Designing an antibody against Desulfovibrio TonB

The target is TonB from Desulfovibrio, possibly a single domain of this energy transducer. The site spans helical, strand and loop residues. Nothing here was measured: all structures and outcomes come from computation.

Target sequence: MENYIHNFMETVRQYWAFASPQGESMACTIDVDVSPDGEIVAYKLIKSSGNKYFDNSALNALVRTQRSGVRLPPPEPLPKGLTIIFNLPKSSRR

Starting heavy and light variable domains: VH: EVQLVESGGGLVQPGGSLRLSCAASGFTFHLYYMHWVRQAPGKGLEWVGAIKIIIGFINYADSVKGRFTISADTSKNTAYLQMNSLRAEDTAVYYCARNMDPEDVLVMAYWGQGTLVTVSS VL: DIQMTQSPSSLSASVGDRVTITCRASQVISDALAWYQQKPGKAPKLLIYAASSLQSGVPSRFSGSGSGTDFTLTISSLQPEDFATYYCQQDEYYPETFGQGTKVEIK

Predicted structure:
């Protein structure tokens, strides 16, 4: 299960891009419903980052993964779905 | 044609309650952010809160949190603002507004005509 | 919360004048800045979104510029119908916030 979640996030992350205006850290939490054959069928924003466009970028990454037709079958049924944290760490200065 | 029509405004005493409605037509209601924005007489605009049904999102300004509740009924294409524990400073014209498109441009582009709420003894 | 400060609070100008209104955000935002026009007794009308994008149906004499914290609305040649109050608004961070408004009066 843990390997599945990692692979799921790596796939979704390919469609995810966001740059914070101030380089600050941000996170939002999204519940995702995945069918037994690995299709994303629903998503809900459980916790906002406080930035509307950050939240929107995370949701759009899931939408693009769904529309791509990629299927990531879970190793066992997920009747409660997945809870995913989209996390952008604080930018380091150099 | 996008249309938003607010209703339910009126005169209410301090401590009272009132429910506003925003009847929507011309778009797929549950896909958009629906906002409430208010304007006290002679004053500027203040964001009250927003709902987007398909993602389960509801958020409020601090000034109304705990007293106001935003909800919606997709079968009626209507958003609601339940206002409790009303105060004189809640006196305003209340607008509902919809964002421009469901995914990319999230600015409030479509506005209703507003409904007046007066909180007075 | 991000505070939006408009300048000036009011102005008077003649038909044909170039009018400039400024808006400053209390912290850096992206280009998530809108301008609205509001006439007495009417709902706000979107003019500009994303700092510089002109809304459909809005006359080309309206333009927006800026990024980060400093934003400008320009009316290149003021018309009698441009008598109104103008508001800036940031729509990136919750809560969404408006400037206090700029009243434009035609001489």
């Amino acid at each position: 299960m843990e390997n599945y979640i990692h692979n799921f996030m790596e796939t979704v992350r390919q469609y995810w891009a966001f740059a914070s205006p101030q380089g600050e850290s941000m996170a939002c939490t999204i519940d995702v419903d995945v069918s037994p054959d690995g299709e994303i069928v629903a998503y809900k924003l459980i916790k906002s980052s406080g930035n509307k466009y950050f939240d929107n970028s995370a949701l759009n990454a899931l939408v693009r993964t769904q529309r791509s037709g990629v299927r990531l079958p879970p190793p066992e049924p997920l009747p409660k779905g997945l809870t995913i944290i989209f996390n952008l760490p604080k930018s380091s200065r150099r | 044609e996008v249309q938003l029509v607010e209703s339910g405004g009126g005169l209410v005493q301090p401590g009272g309650s009132l429910r506003l409605s925003c009847a929507a037509s011309g778009f797929t209601f549950h896909l958009y952010y629906m906002h409430w924005v208010r304007q006290a007489p002679g004053k500027g605009l203040e964001w009250v809160g927003a709902i987007k049904i398909i993602i389960g999102f509801i958020n409020y300004a601090d000034s109304v949190k705990g007293r106001f509740t935003i909800s919606a009924d997709t079968s009626k294409n209507t958003a609601y603002l339940q206002m409790n524990s009303l105060r004189a400073e809640d006196t305003a014209v209340y607008y509902c507004a919809r964002n421009m498109d469901p995914e990319d441009v999230l600015v409030m582009a479509y506005w209703g005509q507003g409904t007046l709420v007066t909180v007075s003894s | 919360d991000i505070q939006m400060t408009q300048s000036p609070s009011s102005l008077s100008a003649s038909v044909g004048d170039r009018v400039t209104i400024t808006c400053r955000a209390s912290q850096v935002i992206s280009d998530a800045l809108a301008w609205y026009q509001q006439k007495p007794g009417k709902a706000p009308k979107l003019l500009i979104y994303a700092a510089s994008s002109l809304q459909s149906g809005v006359p080309s004499r309206f333009s927006g510029s800026g990024s980060g914290t400093d934003f400008t609305l320009t009316i290149s040649s003021l018309q009698p119908e441009d008598f109104a109050t103008y508001y800036c608004q940031q729509d990136e961070y919750y809560p969404e916030t408006f400037g206090q408004g700029t009243k434009v009066e035609i001489k």

Numbering runs sequentially along each chain. Antibody residues are marked heavy or light; all others are the target's. The starting design is the first lead.

Problem. Do glutamine in place of light Asp91 and arginine in place of light Tyr93 improve or worsen predicted binding? In CDR-L3, Asp91 forms a salt bridge with target Lys52 and hydrogen-bonds to Tyr53, while Tyr93 hydrogen-bonds to Glu24.

Solution. They worsen it greatly, and no reliable pose emerges. Losing negative charge beside Lys52 may contribute, though either change could be responsible.

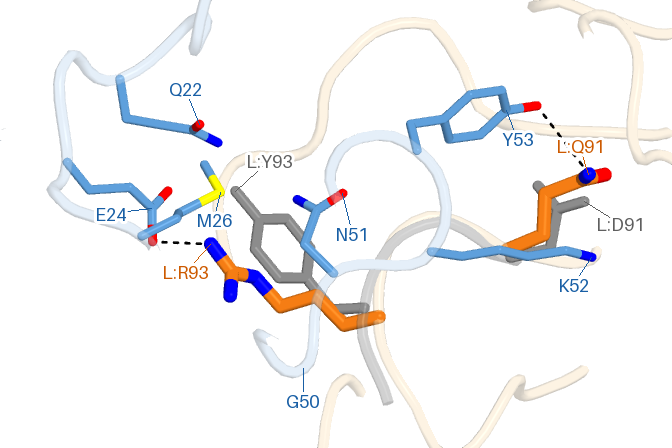
Light Gln91 and Arg93 near target Glu24, Lys52 and Tyr53, with old side chains gray, new ones orange and target residues blue. Each close-up shows one of several predicted models, with close polar atoms joined by dashes; the description keeps to bonds found in a majority of the models.

Problem. Are histidine in place of light Asp91 and tryptophan in place of light Tyr94 tolerated without predicted affinity loss? Asp91 pairs with target Lys52; Tyr94 lies against Gly50 and Lys52.

Solution. No, the predicted loss is large, and the pose is again uncertain. Both mutants so far remove Asp91, casting suspicion on that loss.

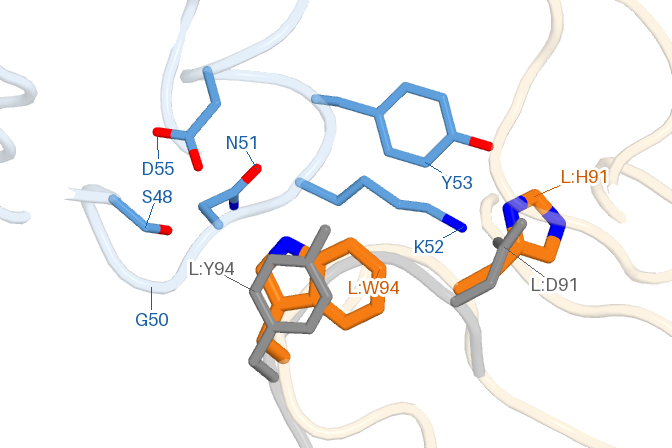
Light His91 and Trp94, laid onto the earlier pose, near target Gly50, Lys52 and Tyr53.

Problem. Are leucine in place of heavy Ile54 and tyrosine in place of light Glu92 expected to enhance or reduce affinity? Ile54, in CDR-H2, grazes target Tyr43 and Lys44; Glu92 contacts Pro21, Asn51, Lys52 and Tyr53.

Solution. They are expected to enhance it, and this mutant becomes the current lead. Heavy Leu54 rests against target Tyr43 and Leu59, and light Tyr92 against Pro21, Met26 and Asn51. Both plausibly cover hydrophobic surface better.

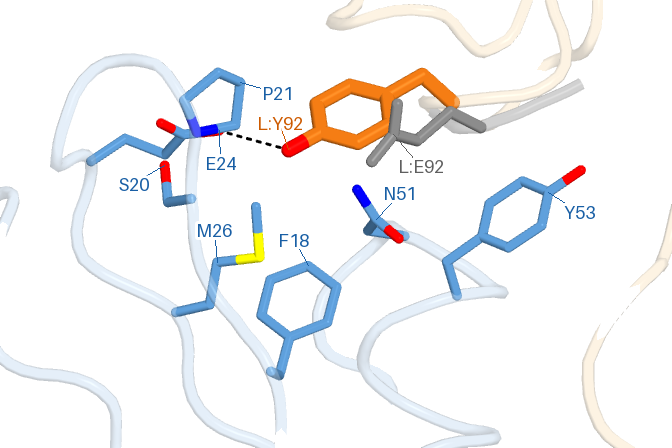
Light Tyr92 near target Pro21, Met26 and Asn51.

Problem. What happens to predicted binding with glycine in place of light Ser30 and valine in place of light Tyr92? Both original residues touch target Pro21.

Solution. It likely goes down. Light Gly30 scarcely reaches Pro21, and light Val92 contacts Lys52 and Tyr53 instead. The smaller residues probably leave the proline's loop poorly covered.

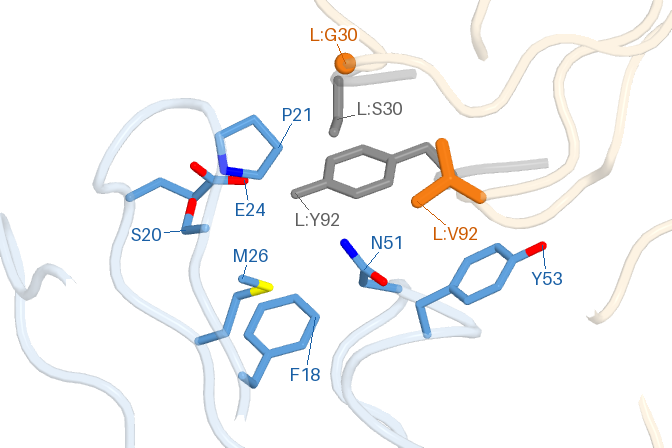
Light Gly30 and Val92 near target Pro21, Met26 and Tyr53.

Problem. Are aspartate in place of light Ser30 and phenylalanine in place of light Tyr94 expected to increase affinity? Ser30 touches target Pro21; Tyr94 meets Gly50 and Lys52.

Solution. No; a large decrease is expected. Light Asp30 still touches Pro21, and light Phe94 keeps the backbone hydrogen bond to Gly50, though it packs less there. These small differences do not explain the drop.

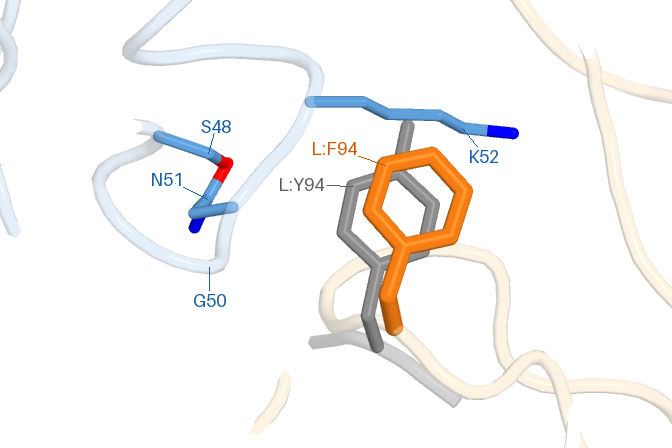
Light Phe94 near target Gly50 and Lys52.

Problem. Do phenylalanine in place of heavy Leu106 and glutamate in place of light Asp91 improve or worsen predicted binding? Leu106, in CDR-H3, nestles against target Lys52, Tyr53 and Asn56; Asp91 engages Lys52 and Tyr53.

Solution. They worsen it greatly. Light Glu91 keeps the salt bridge, but heavy Phe106 loses a backbone hydrogen bond to Lys52, and heavy-chain bonds to Asn56 disappear. This spot may have little room for larger residues.

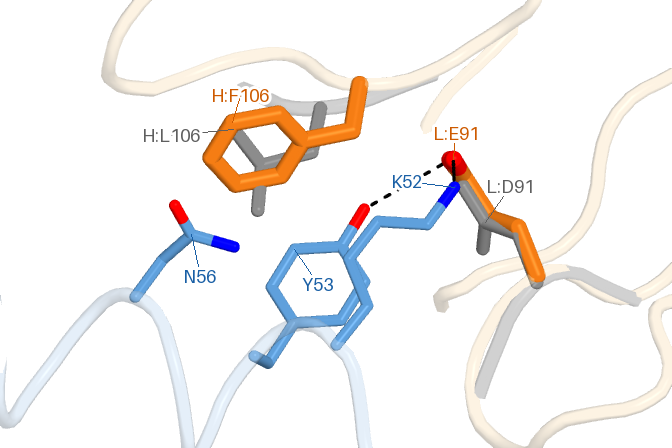
Heavy Phe106 and light Glu91 near target Lys52, Tyr53 and Asn56.

Problem. Are glutamate in place of heavy Tyr33 and arginine in place of light Tyr92 tolerated without predicted affinity loss? Tyr33, in CDR-H1, brushes target Lys52 and Asn56; Tyr92 covers Pro21, Met26 and Asn51.

Solution. No, much predicted affinity is lost. Heavy Glu33 pairs with Lys52 and light Arg92 with Glu24, but the ring's packing goes, as does heavy Ile55's hold on Leu45. The new salt bridges apparently cannot compensate.

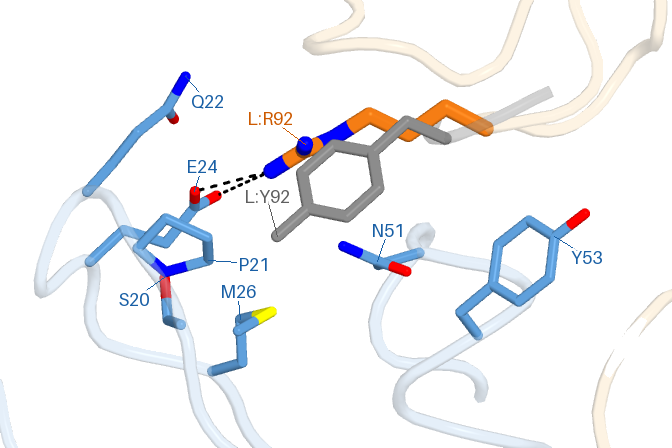
Light Arg92 near target Pro21, Glu24 and Met26.

Problem. Are aspartate in place of heavy Asn99 and tryptophan in place of light Tyr94 expected to enhance or reduce affinity? Asn99, in CDR-H3, has no stable target contact; Tyr94 meets Gly50 and Lys52.

Solution. They are expected to enhance it, and both pass into the current lead. Heavy Asp99 adds a salt bridge to target Lys52, plausibly helping to offset its charge, while light Trp94 preserves the tyrosine's contacts. Trp94's earlier setback therefore probably reflected its partner, light His91.

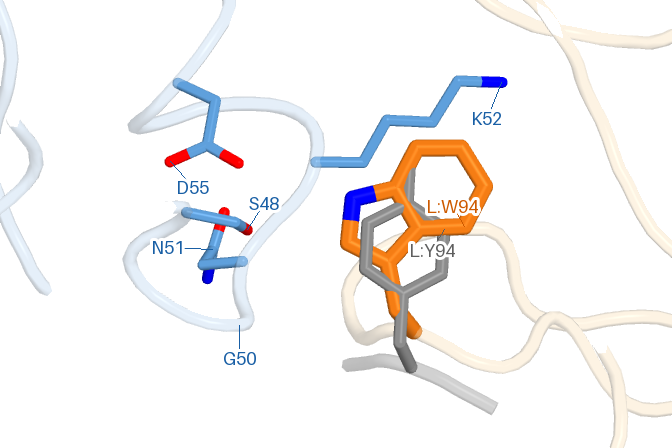
Light Trp94 near target Gly50 and Lys52.

Problem. What happens to predicted binding with threonine in place of heavy Lys52 and tryptophan in place of heavy Asp99? Heavy Lys52 hydrogen-bonds to target Asn56; Asp99 pairs with target Lys52.

Solution. It likely falls sharply, leaving no dependable pose. Replacing an acid with a bulky ring beside the target's lysine is a plausible cause, though the threonine may contribute.

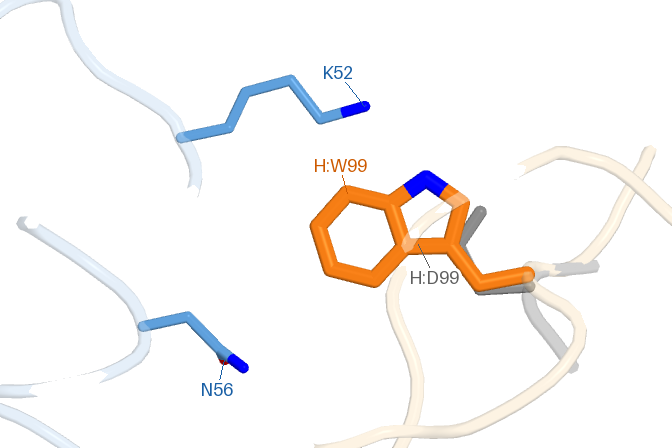
Heavy Trp99 near target Lys52 and Asn56.

Problem. Are leucine in place of heavy Phe57 and leucine in place of light Tyr93 expected to increase affinity? Phe57 leans on target Leu45; Tyr93 touches Asn51 and hydrogen-bonds to Glu24.

Solution. No; a decrease is expected. The leucines still touch Leu45 and Asn51, but light Leu93 cannot bond to Glu24. Light Tyr92 takes over that bond and gives up contacts with Asn51 and Lys52, perhaps a poor exchange.

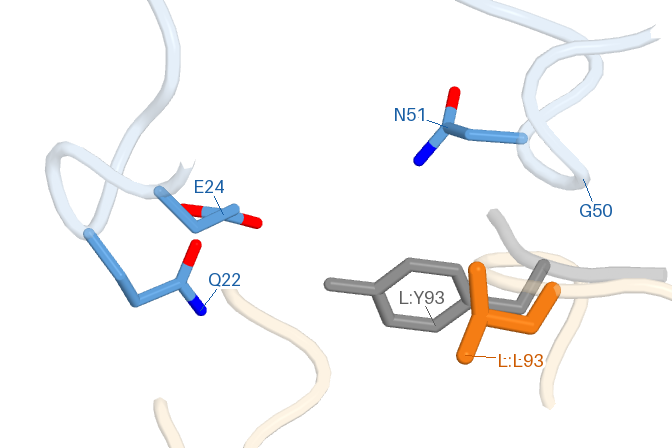
Light Leu93 near target Glu24 and Asn51.

Problem. Do tyrosine in place of heavy Lys52 and isoleucine in place of heavy Glu103 improve or worsen predicted binding? Heavy Lys52 bonds to target Asn56; Glu103 engages Asn56 and Asn60 and forms salt bridges with Arg64 and Arg67.

Solution. They worsen it. Heavy Tyr52 touches Leu59, but heavy Ile103 retains only a backbone bond to Asn56, and heavy Asp104 also releases Arg64. Leaving the arginines unpaired is probably costly.

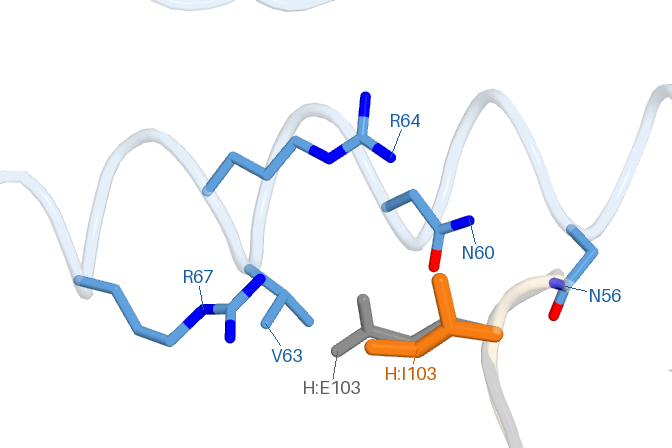
Heavy Ile103 near target Asn56, Arg64 and Arg67.

Problem. Are aspartate in place of heavy Tyr33 and tryptophan in place of heavy Leu106 tolerated without predicted affinity loss? Both original residues press on target Lys52, and Leu106 also on Tyr53 and Asn56.

Solution. No, predicted affinity drops steeply. Heavy Asp33 makes no lasting contact, heavy Trp106 packs but loses the backbone bonds, and heavy Leu54 leaves Tyr43 and Leu59. Extra bulk at heavy 106 may again displace its neighbours.

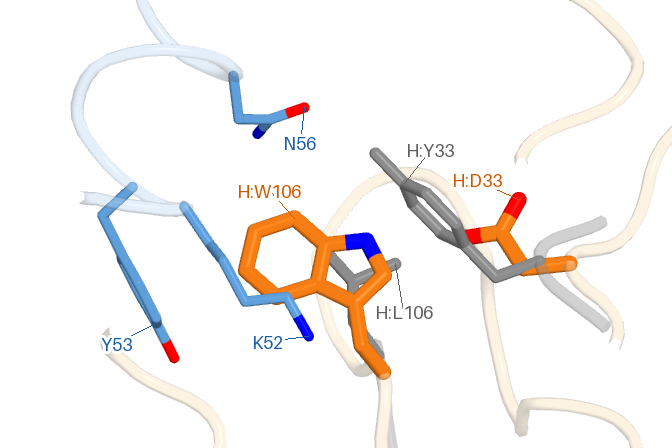
Heavy Asp33 and Trp106 near target Lys52, Tyr53 and Asn56, with the old binder laid onto the new pose.

Problem. Are methionine in place of heavy Leu54 and alanine in place of heavy Gly56 expected to enhance or reduce affinity? Leu54 contacts target Tyr43 and Leu59; Gly56 hardly reaches Lys44.

Solution. They are expected to enhance it, making this mutant the current lead. Heavy Met54 keeps both contacts, and heavy Ala56 settles against Lys44. A snugger fit along the strand may outweigh the hydrogen bonds lost at Asn56.

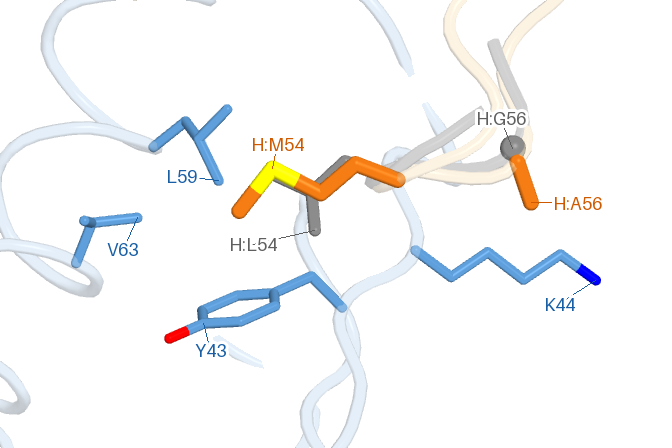
Heavy Met54 and Ala56 near target Tyr43, Lys44 and Leu59.

Problem. What happens to predicted binding with proline in place of heavy Glu103 and leucine in place of light Tyr92? Glu103 pairs with target Arg64 and Arg67; Tyr92 now covers Phe18, Pro21, Asn51 and Tyr53.

Solution. It likely falls a long way. Heavy Pro103 makes no persistent contact, light Leu92 misses Phe18 and Pro21, and heavy Asp99 and Asp104 lose their salt bridges. Proline, lacking both charge and a backbone NH, may unsettle CDR-H3.

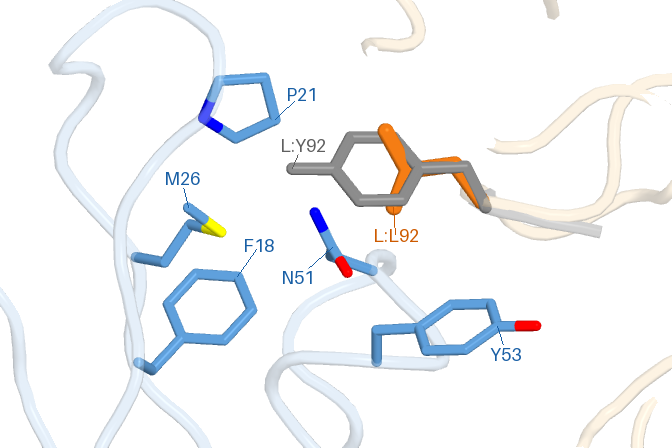
Light Leu92 near target Phe18, Pro21 and Tyr53.

Problem. Are leucine in place of heavy Ile55 and arginine in place of light Ser30 expected to increase affinity? Ile55 bonds backbone to backbone with target Leu45 and touches Leu59; Ser30 now only skims Pro21.

Solution. No; little change is expected, so the current lead stays. Heavy Leu55 reproduces the isoleucine's contacts, as suits a similar hydrophobic residue, and light Arg30 reaches Pro21 without evident benefit.

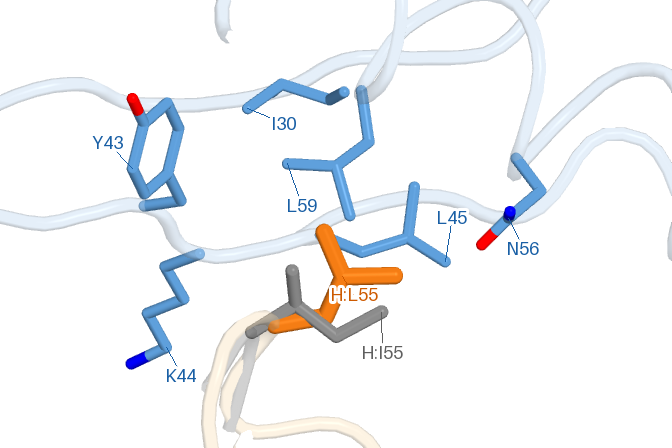
Heavy Leu55 near target Leu45 and Leu59.

Problem. Do tryptophan in place of light Tyr92 and arginine in place of light Tyr93 improve or worsen predicted binding? Tyr92 covers target Phe18, Pro21, Asn51 and Tyr53; Tyr93 hydrogen-bonds to Glu24.

Solution. Neither; the prediction looks neutral, and the current lead stands. Light Trp92 covers the same residues, and light Arg93 forms a salt bridge with Glu24, so both roles seem preserved. This points to light Gln91 as the likelier problem in the first mutant.

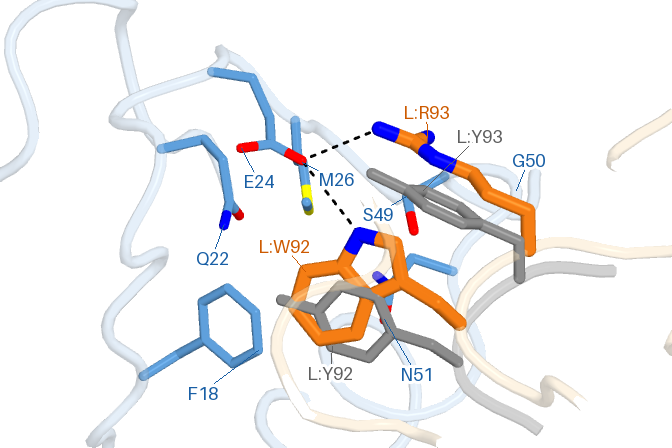
Light Trp92 and Arg93 near target Phe18, Glu24 and Asn51.

The best design overall carries heavy Met54, Ala56 and Asp99 with light Tyr92 and Trp94. Its modelled interface is confident, and it is predicted to bind far better than the start.

Final sequences: VH: EVQLVESGGGLVQPGGSLRLSCAASGFTFHLYYMHWVRQAPGKGLEWVGAIKIMIAFINYADSVKGRFTISADTSKNTAYLQMNSLRAEDTAVYYCARDMDPEDVLVMAYWGQGTLVTVSS VL: DIQMTQSPSSLSASVGDRVTITCRASQVISDALAWYQQKPGKAPKLLIYAASSLQSGVPSRFSGSGSGTDFTLTISSLQPEDFATYYCQQDYYWPETFGQGTKVEIK

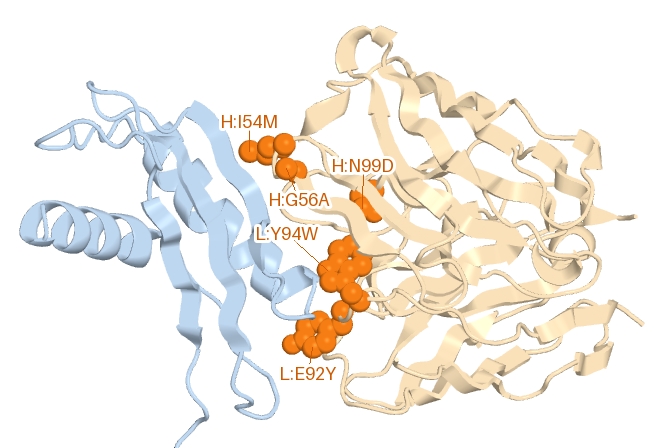
The final complex, with the target pale blue, the antibody pale orange and side chains differing from the start as orange spheres.

The predictions favor surrounding target Lys52 with acids, at heavy 99 and light 96, and with packing from heavy Tyr33, heavy Leu106 and light Trp94. Light Asp91, which bonds to Tyr53, is best kept. Target Arg64 and Arg67 call for acids at heavy 103 and 104. The surface around Phe18 and Pro21 prefers an aromatic ring at light 92, and Glu24 a hydrogen-bond donor at light 93. Tyr43, Lys44, Leu45 and Leu59 suit hydrophobic residues at heavy 54 to 57, with a small one at 56.

The predictions disfavor replacing light Asp91 or heavy Glu103, enlarging heavy Leu106, putting bulk at heavy 99, and trading the rings at heavy 33 or light 92 for charges. Since changes came in pairs, each of these preferences remains an inference.